# Antibody substitutions at the interface with a CENP-V/GFA domain

The target is a CENP-V/GFA domain-containing protein from leotiomyceta.

Target sequence: MTEHGKCHCGQTEWEVKLEDKSHVLCHCNTCKQLGGGTYSLNQIVPKDNLKITKGKPNIYTYYGDSGKAVRCYFCPNCTSHVYHHQEIMGDKIVVRTVLLDSGKNFKPSAEIFGKDRFGWEKEVATTFDVMPPSPNDKSRL

Starting antibody Fv, with the heavy (H:) and light (L:) chains each numbered sequentially: VH: QVQLVQSGAEVKKPGASVKVSCKASGYSFTFYSMNWVRQAPGQGLEWMGEINLENGYTYYDEKFQGRVTMTRDTSISTAYMELSRLRSDDTAVYYCARSNSITLTGFDYWGQGTTVTVSS VL: DIQMTQSPSFLSASVGDRVTITCRASQSVFYNFAWYQQKPEKAPKRLIYKADYLDSGVPSRFSGSGSGTEFTLTISSLQPEDFATYYCQQSDRHTVTFGQGTKLEIK

Here is the predicted structure of the unmutated complex.
């Protein structure tokens, strides 16, 4: 299914093909720092599933523990985060699902990096310490 | 269009092994996981395990641990399930089924099934 | 393991009837729950995922409800093609489990 997204100011718009109508909650510390909230709402999709239909996102680049780049794509005016690409993930991207037209109606499917969930928050979906599927929950994005 | 095409029916003796293949097409193979589910005659569905097609990690149901091996060959978009030390009660239809192990939505596409008959 | 218990195991009904099948999980699976239809000699077909989202091409007479531990599949007006076996499934946690099935037959 194709979902449409727009940033807060309306200068950046995109379309993304999603396999299902769900949010993955990410509690990692980087998501908290980038967004200023307690988690981010995401899906992982093939890179070619997303296209920018209006405007041109700006890019913030940082490097993870692996030394590989992570590129965050956001509206240059209002800073709404559209998606990010981790080089370690190859041809997959992580799309912010909260900004999609139907995103408010999506159900939570899973919580990742649950080891970093703030102690006052309740589980709303299946929680993994780092990433599924991991026999011992040792994997990370 | 998404398709999962399984190898043909097998007849085996007790004590042998069987390896069923599942060839995928119409989607990005390594983005998903592959599951194996069996169904004995007149019985319900029994999940056997899952393989993450990107990294090859496997999760087997405890019942099959030690007898089942799930593998994949990403160059030909094919998943495999091998069941060893076959018994007559392993007679069943074996299905492959695609899942997204992150969004946990169940199995959206299924192979046609492979009948495995174990008889002496 | 999470146990999935369907009720009833067997159901006889007429075309046009409203049918309800329930499934209970031994612990919370949140919304990670699906319903499948299986006709004889065929692979199962997913009808509903995330407890109440209809799959593509599934008729609107099918609906799902519930979260956590208790889930319901409803067929509002049975059609001849709906006579089949129905399975619930949890896909939460590290393992997948199916309910034992509900065989729906024509009365």
């Amino acid at each position: 299914m194709t979902e449409h997204g727009k940033c807060h100011c309306g200068q950046t718009e995109w379309e993304v093909k999603l396999e299902d109508k769900s949010h993955v909650l990410c509690h990692c510390n980087t998501c908290k720092q980038l967004g200023g909230g307690t988690y981010s709402l995401n899906q992982i999709v093939p890179k070619d599933n997303l296209k920018i239909t209006k405007g041109k996102p700006n890019i913030y680049t940082y490097y993870g523990d692996s030394g590989k780049a992570v590129r965050c794509y956001f509206c240059p005016n209002c800073t709404s985060h559209v998606y990010h690409h981790q080089e370690i993930m190859g041809d997959k991207i992580v799309v912010r699902t909260v900004l999609l037209d139907s995103g408010k109606n999506f159900k939570p499917s899973a919580e990742i990096f649950g080891k970093d969930r703030f102690g006052w928050e309740k589980e709303v979906a299946t929680t993994f310490d780092v990433m599924p599927p991991s026999p011992n929950d040792k994997s990370r994005l | 269009q998404v398709q999962l095409v399984q190898s043909g029916a097998e007849v085996k003796k007790p004590g042998a092994s069987v390896k069923v293949s599942c060839k995928a097409s119409g989607y990005s193979f390594t983005f998903y996981s592959m599951n194996w589910v069996r169904q004995a005659p007149g019985q319900g569905l029994e999940w056997m395990g899952e393989i993450n097609l990107e990294n090859g990690y496997t999760y087997y149901d405890e019942k099959f641990q030690g007898r089942v091996t799930m593998t994949r060959d990403t160059s030909i978009s094919t998943a495999y399930m091998e069941l060893s030390r076959l018994r007559s009660d392993d007679t069943a239809v074996y299905y492959c089924a695609r899942s997204n192990s992150i969004t946990l939505t169940g199995f959206d596409y299924w192979g046609q099934g492979t009948t495995v008959t174990v008889s002496s | 393991d999470i146990q999935m218990t369907q009720s009833p195991s067997f159901l006889s009904a007429s075309v046009g009837d409203r049918v309800t099948i329930t499934c209970r999980a031994s612990q919370s699976v949140f919304y990670n729950f699906a319903w499948y239809q299986q006709k004889p000699e065929k692979a199962p077909k997913r009808l509903i995922y995330k407890a109440d989202y209809l799959d593509s091409g599934v008729p609107s007479r099918f609906s799902g409800s519930g979260s956590g531990t208790e889930f319901t599949l409803t067929i509002s007006s049975l059609q001849p093609e709906d006579f089949a076996t129905y399975y619930c499934q949890q896909s939460d946690r590290h393992t997948v489990t199916f309910g034992q099935g509900t065989k729906l037959e024509i009365k």

All structures and binding changes described here are computed predictions, not laboratory measurements.

## Loops of both chains

Q: L:F30G removes the side chain of L:Phe30 in CDR-L1. Its contacts are unknown, because the starting antibody cannot be placed reliably on the target. Does the substitution raise predicted binding?

A: It doesn't; it lowers it, and the starting design is kept. The variant's placement is also uncertain, so contacts cannot explain the decline. Losing a broad aromatic surface or loosening the loop could each contribute.

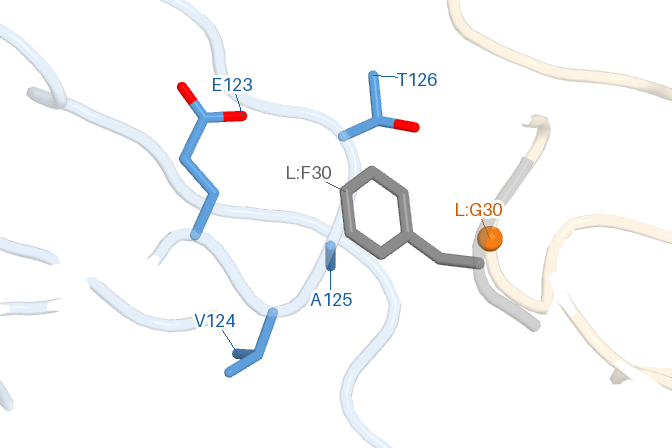
L:F30G is shown with target Glu123, Val124, Ala125 and Thr126, with the old side chain in gray, the new residue in orange and the target's residues in blue. Throughout, dashed lines are the polar contacts of just the one model drawn; only those that persist from model to model count as bonds in the text.

Q: H:R98Y replaces H:Arg98, at the base of CDR-H3, whose contacts are likewise unknown. Which bin does the prediction fall into: stronger binder, weaker binder or no change?

A: Weaker binder, so the arginine stays. There is still no dependable model of the complex. An arginine here often supports the shape of CDR-H3, which a neutral aromatic ring might disturb.

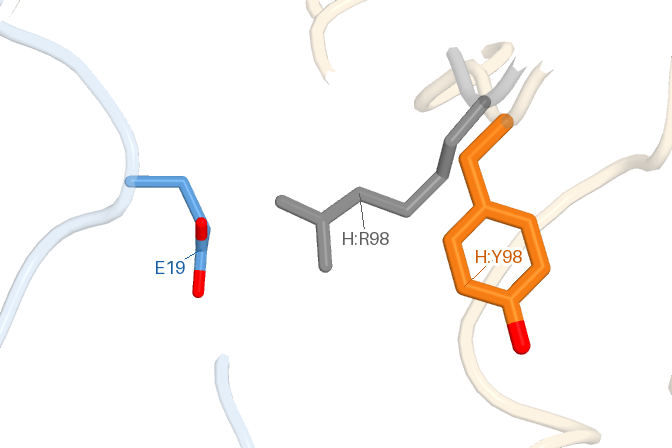
H:R98Y is shown with target Glu19.

Q: H:Y59F removes the hydroxyl from H:Tyr59 in CDR-H2, which has no assignable contacts in the starting design. Is this variant predicted to bind worse than the best design so far?

A: No, it is predicted to bind about the same, and the tyrosine is retained. With the antibody's position still unsettled, this says little about what the hydroxyl does.

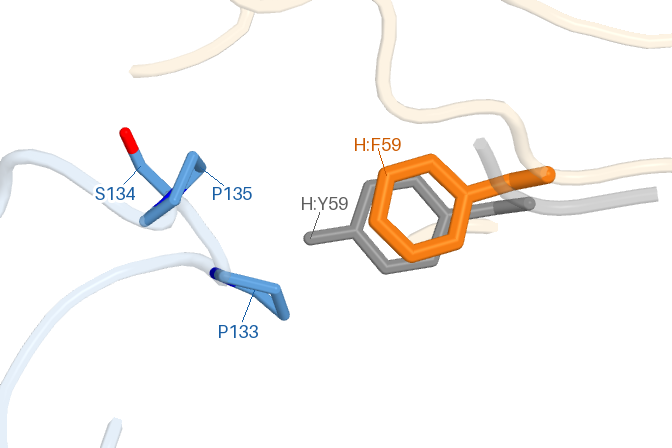
H:Y59F is shown with target Pro133, Ser134 and Pro135.

Q: One variant combines H:T105H, which enlarges a CDR-H3 side chain, with L:H94S, which shrinks one in CDR-L3. Neither original residue has known partners yet. Does predicted binding survive the pair intact?

A: No, it weakens, and both substitutions are dropped. The modelled complex remains too uncertain to interpret, and the loss cannot be assigned to either substitution alone.

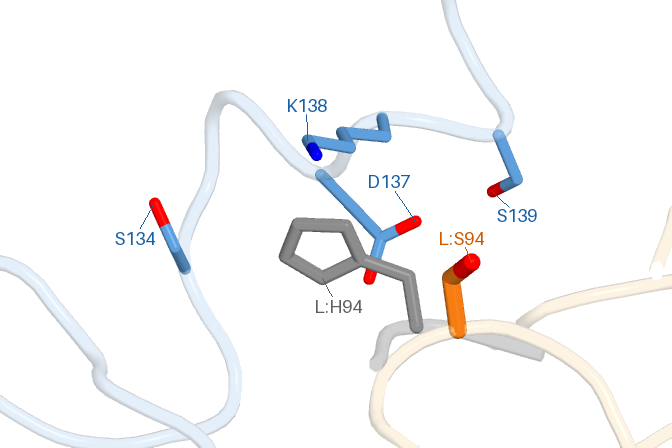
L:H94S is shown with target Ser134, Asp137, Lys138 and Ser139.

Q: L:Y53F removes a hydroxyl in CDR-L2, while L:V96I adds a carbon to a side chain in CDR-L3. The original contacts are again unknown. What verdict describes the predicted consequence for binding?

A: Improvement. This becomes the best design so far, and the antibody now has a well-defined position on the target. L:Phe53 lies against target Lys21 and Lys107, whose long hydrocarbon stems can suit a nonpolar ring. L:Ile96 makes no lasting contact with the target, although it could influence loop shape. Both substitutions are carried forward, and their separate contributions are unknown.

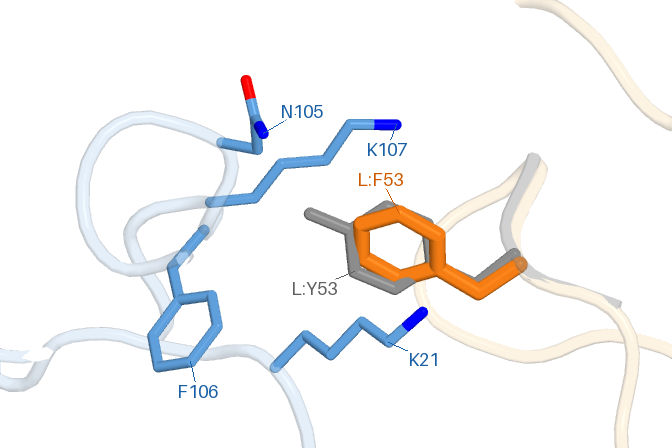
L:Y53F is shown with target Lys21, Asn105, Phe106 and Lys107.

## Around target Thr126 and Asp20

Q: L:Asp92 in CDR-L3 rests against target Thr126 and hydrogen-bonds to it. Would L:D92S help or hurt the modelled interaction?

A: Help, and the substitution is kept. L:Ser92 bonds to target Thr126 through its own backbone. Elsewhere, H:Leu104 now meets that same threonine, and L:Tyr31 meets target Pro108. A smaller, uncharged side chain is easier to bury than a carboxylate, which may let the surrounding loops settle closer.

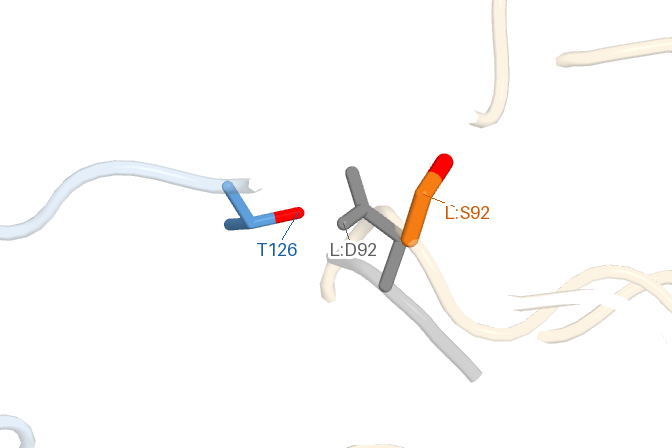
L:D92S is shown with target Thr126.

Q: The framework residue L:Tyr49 lies against target Asp20 and Lys21 and hydrogen-bonds to the lysine's backbone. Does L:Y49R raise predicted binding?

A: It doesn't; it lowers it, so the tyrosine stays. L:Arg49 touches target Asp20 and forms a salt bridge with it, but gives up the contacts with target Lys21. H:Thr103 also loses its hydrogen bond and packing with target Asp20, and L:Tyr31 separates from target Pro108. The arginine seems to compete for an aspartate that already has partners. A new salt bridge can cost more than it supplies.

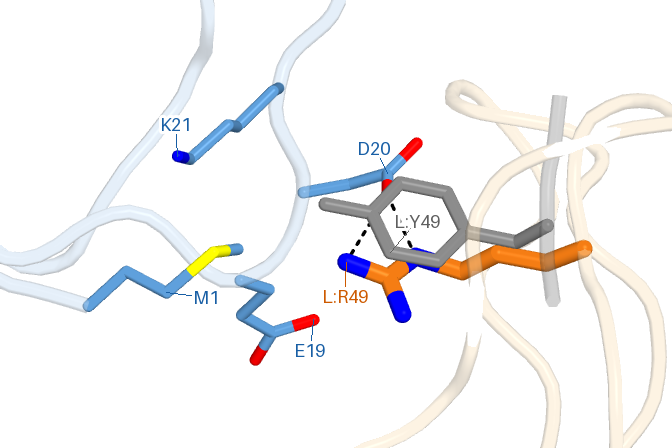
L:Y49R is shown with target Glu19, Asp20 and Lys21.

Q: H:Thr105 in CDR-H3 presses against target Asp20 and hydrogen-bonds to it. H:T105S keeps the hydroxyl and removes the methyl group. Is the prediction a stronger binder, a weaker binder or no change?

A: A far stronger predicted binder, which becomes the best design so far. H:Ser105 keeps the hydrogen bond without the packing. New hydrogen bonds also appear along the loop, from H:Asn100 to target Glu19 and from the backbone of H:Ile102 to target Ser109. The methyl group may have kept CDR-H3 from seating fully. The earlier decline with bulky histidine fits a cramped site, although that variant also carries a second substitution.

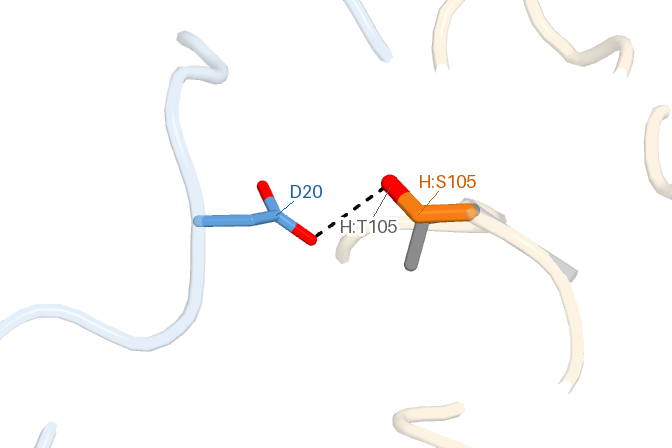
H:T105S is shown with target Asp20.

## CDR-L1 and CDR-H1

Q: L:Phe30 now spans target Glu123, Val124, Ala125 and Thr126. L:F30W supplies a larger ring system. Is the variant expected to bind worse than the best design so far?

A: No, it is expected to bind about the same, and the phenylalanine is retained. L:Trp30 covers target Glu123 through Ala125 but no longer touches Thr126. The extra aromatic area apparently finds nothing more to cover.

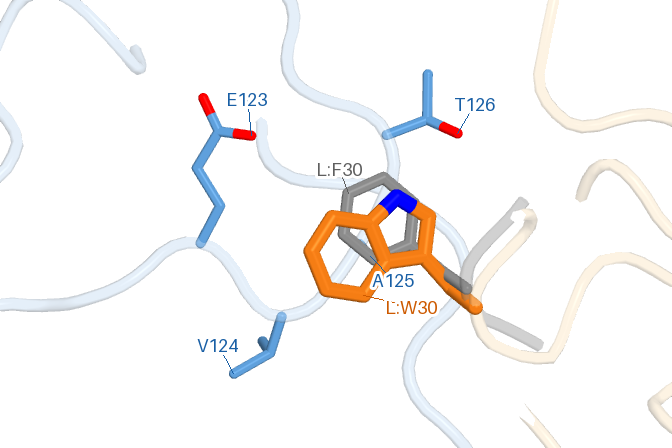
L:F30W is shown with target Glu123, Val124, Ala125 and Thr126.

Q: H:Tyr32 in CDR-H1 touches target Glu19 and hydrogen-bonds to it, while L:Thr95 in CDR-L3 has no consistent partner on the target. Does predicted binding survive H:Y32H together with L:T95P?

A: Yes, and it improves, so both are carried forward. H:His32 keeps the hydrogen bond to target Glu19, though not the packing in this model. L:Pro95 has no persistent contact with the target. The contacts therefore do not explain the gain. Proline might steady CDR-L3 by restricting its backbone, but this variant alone cannot separate the two substitutions.

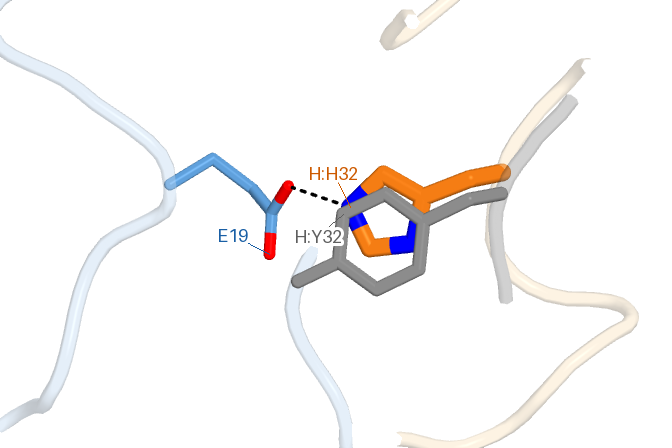
H:Y32H is shown with target Glu19.

Q: L:F30Y adds a hydroxyl to the ring of L:Phe30, which still lies along target Glu123 through Thr126. What is the predicted effect on binding?

A: Negligible, so the phenylalanine stays. L:Tyr30 hydrogen-bonds to target Glu123 and rests on Val124, Ala125 and Thr126. The new bond may only repay the cost of taking water away from the polar groups. With three aromatics faring alike and glycine faring worse in the starting design, the ring itself is probably what matters.

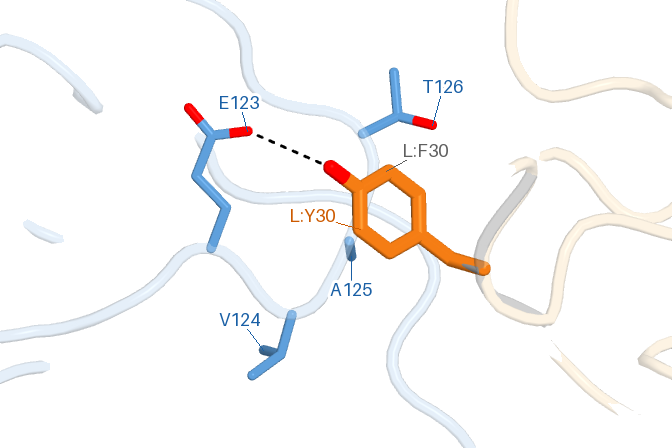
L:F30Y is shown with target Glu123, Val124, Ala125 and Thr126.

## The heavy-chain face

Q: H:Ile102 in CDR-H3 nestles against target Val24 and Pro132, and its backbone hydrogen-bonds to target Ser109. Would H:I102L help or hurt the predicted interaction?

A: Help, and the variant becomes the best design so far. H:Leu102 keeps those contacts and also reaches target Ile44. The two side chains have the same size and similar hydrophobicity, so shape is the likely reason. Leucine branches farther from the backbone and seems to fill this nonpolar patch better.

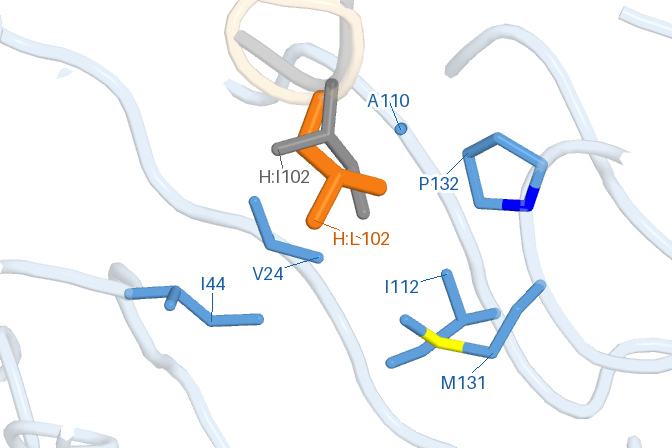
H:I102L is shown with target Val24, Ile44, Ala110, Ile112, Met131 and Pro132.

Q: In the best design so far, H:His32 both touches target Glu19 and hydrogen-bonds to it. Does restoring the original residue with H:H32Y raise predicted binding?

A: It doesn't; predicted binding is flat, and the histidine remains. H:Tyr32 makes the same kinds of contact with target Glu19, so either hydrogen-bonding ring appears to serve. This points to L:T95P as the likelier source of the earlier paired gain, although H:I102L has changed the background since then.

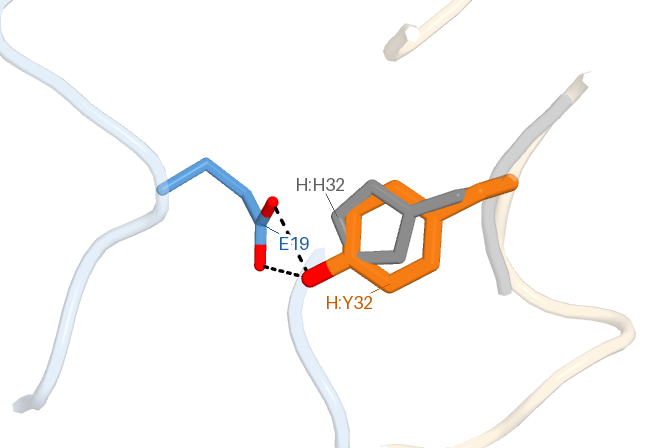
H:H32Y is shown with target Glu19.

Q: H:Tyr57 in CDR-H2 lies across target Pro133, Ser134 and Pro135. H:Y57M trades its ring for a flexible chain. Where does the prediction place this variant: stronger binder, weaker binder or no change?

A: No appreciable change, so the tyrosine is kept. H:Met57 touches only target Pro133, while L:Arg93 gains a hydrogen bond to the backbone of target Ser139. That bond may offset the lost packing, or the ring's wider coverage may simply add little.

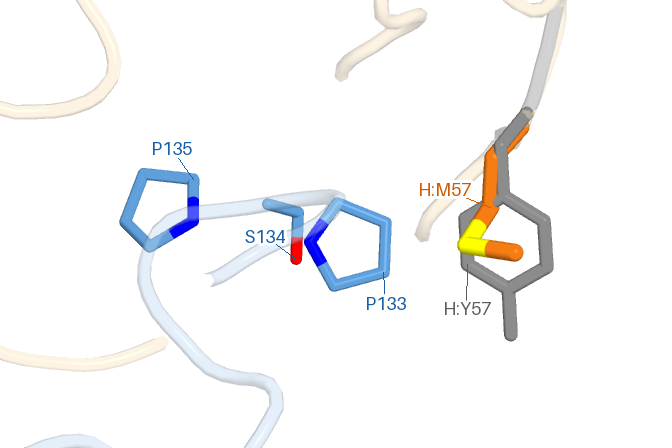
H:Y57M is shown with target Pro133, Ser134 and Pro135.

## The whole interface

The best design overall carries H:Y32H, H:I102L, H:T105S, L:Y53F, L:D92S, L:T95P and L:V96I. It is predicted to bind far better than the starting antibody, and its interface is modelled with confidence.

Final sequence: VH: QVQLVQSGAEVKKPGASVKVSCKASGYSFTFHSMNWVRQAPGQGLEWMGEINLENGYTYYDEKFQGRVTMTRDTSISTAYMELSRLRSDDTAVYYCARSNSLTLSGFDYWGQGTTVTVSS VL: DIQMTQSPSFLSASVGDRVTITCRASQSVFYNFAWYQQKPEKAPKRLIYKADFLDSGVPSRFSGSGSGTEFTLTISSLQPEDFATYYCQQSSRHPITFGQGTKLEIK

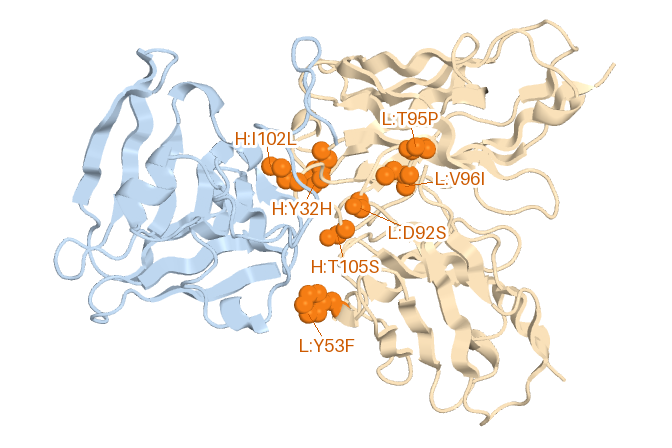
The whole final complex is shown with the target in pale blue, the binder in pale orange and the side chains that differ from the start as orange spheres.

The predictions favor a closely seated CDR-H3. Leucine at H:102 suits the nonpolar patch of target Val24, Ile44 and Pro132. Small polar side chains suit the acidic loop, with H:Asn100 bonding to target Glu19, and H:Thr103 and H:Ser105 to target Asp20. Either histidine or tyrosine at H:32 also engages target Glu19.

On the light chain, the predictions favor an aromatic ring at L:30 along target Glu123 through Thr126, a small neutral residue at L:92, and tyrosine over arginine at L:49. Phenylalanine at L:53, proline at L:95 and isoleucine at L:96 belong to favored pairs, but none is introduced alone.

Several unvaried positions also carry the modelled interface. H:Phe31 lies against target Ile44 through Pro46, and L:Asn32 hydrogen-bonds to target Ser109 and Thr126. Salt bridges join H:Glu54 to target Lys92 and L:Asp52 to target Lys107.

The predictions argue against side chains bulkier than serine at H:105, aspartate at L:92, glycine at L:30, tyrosine at H:98, and an arginine that disrupts the bonds around target Asp20. Overall, they favor small adjustments of fit over added bulk or charge.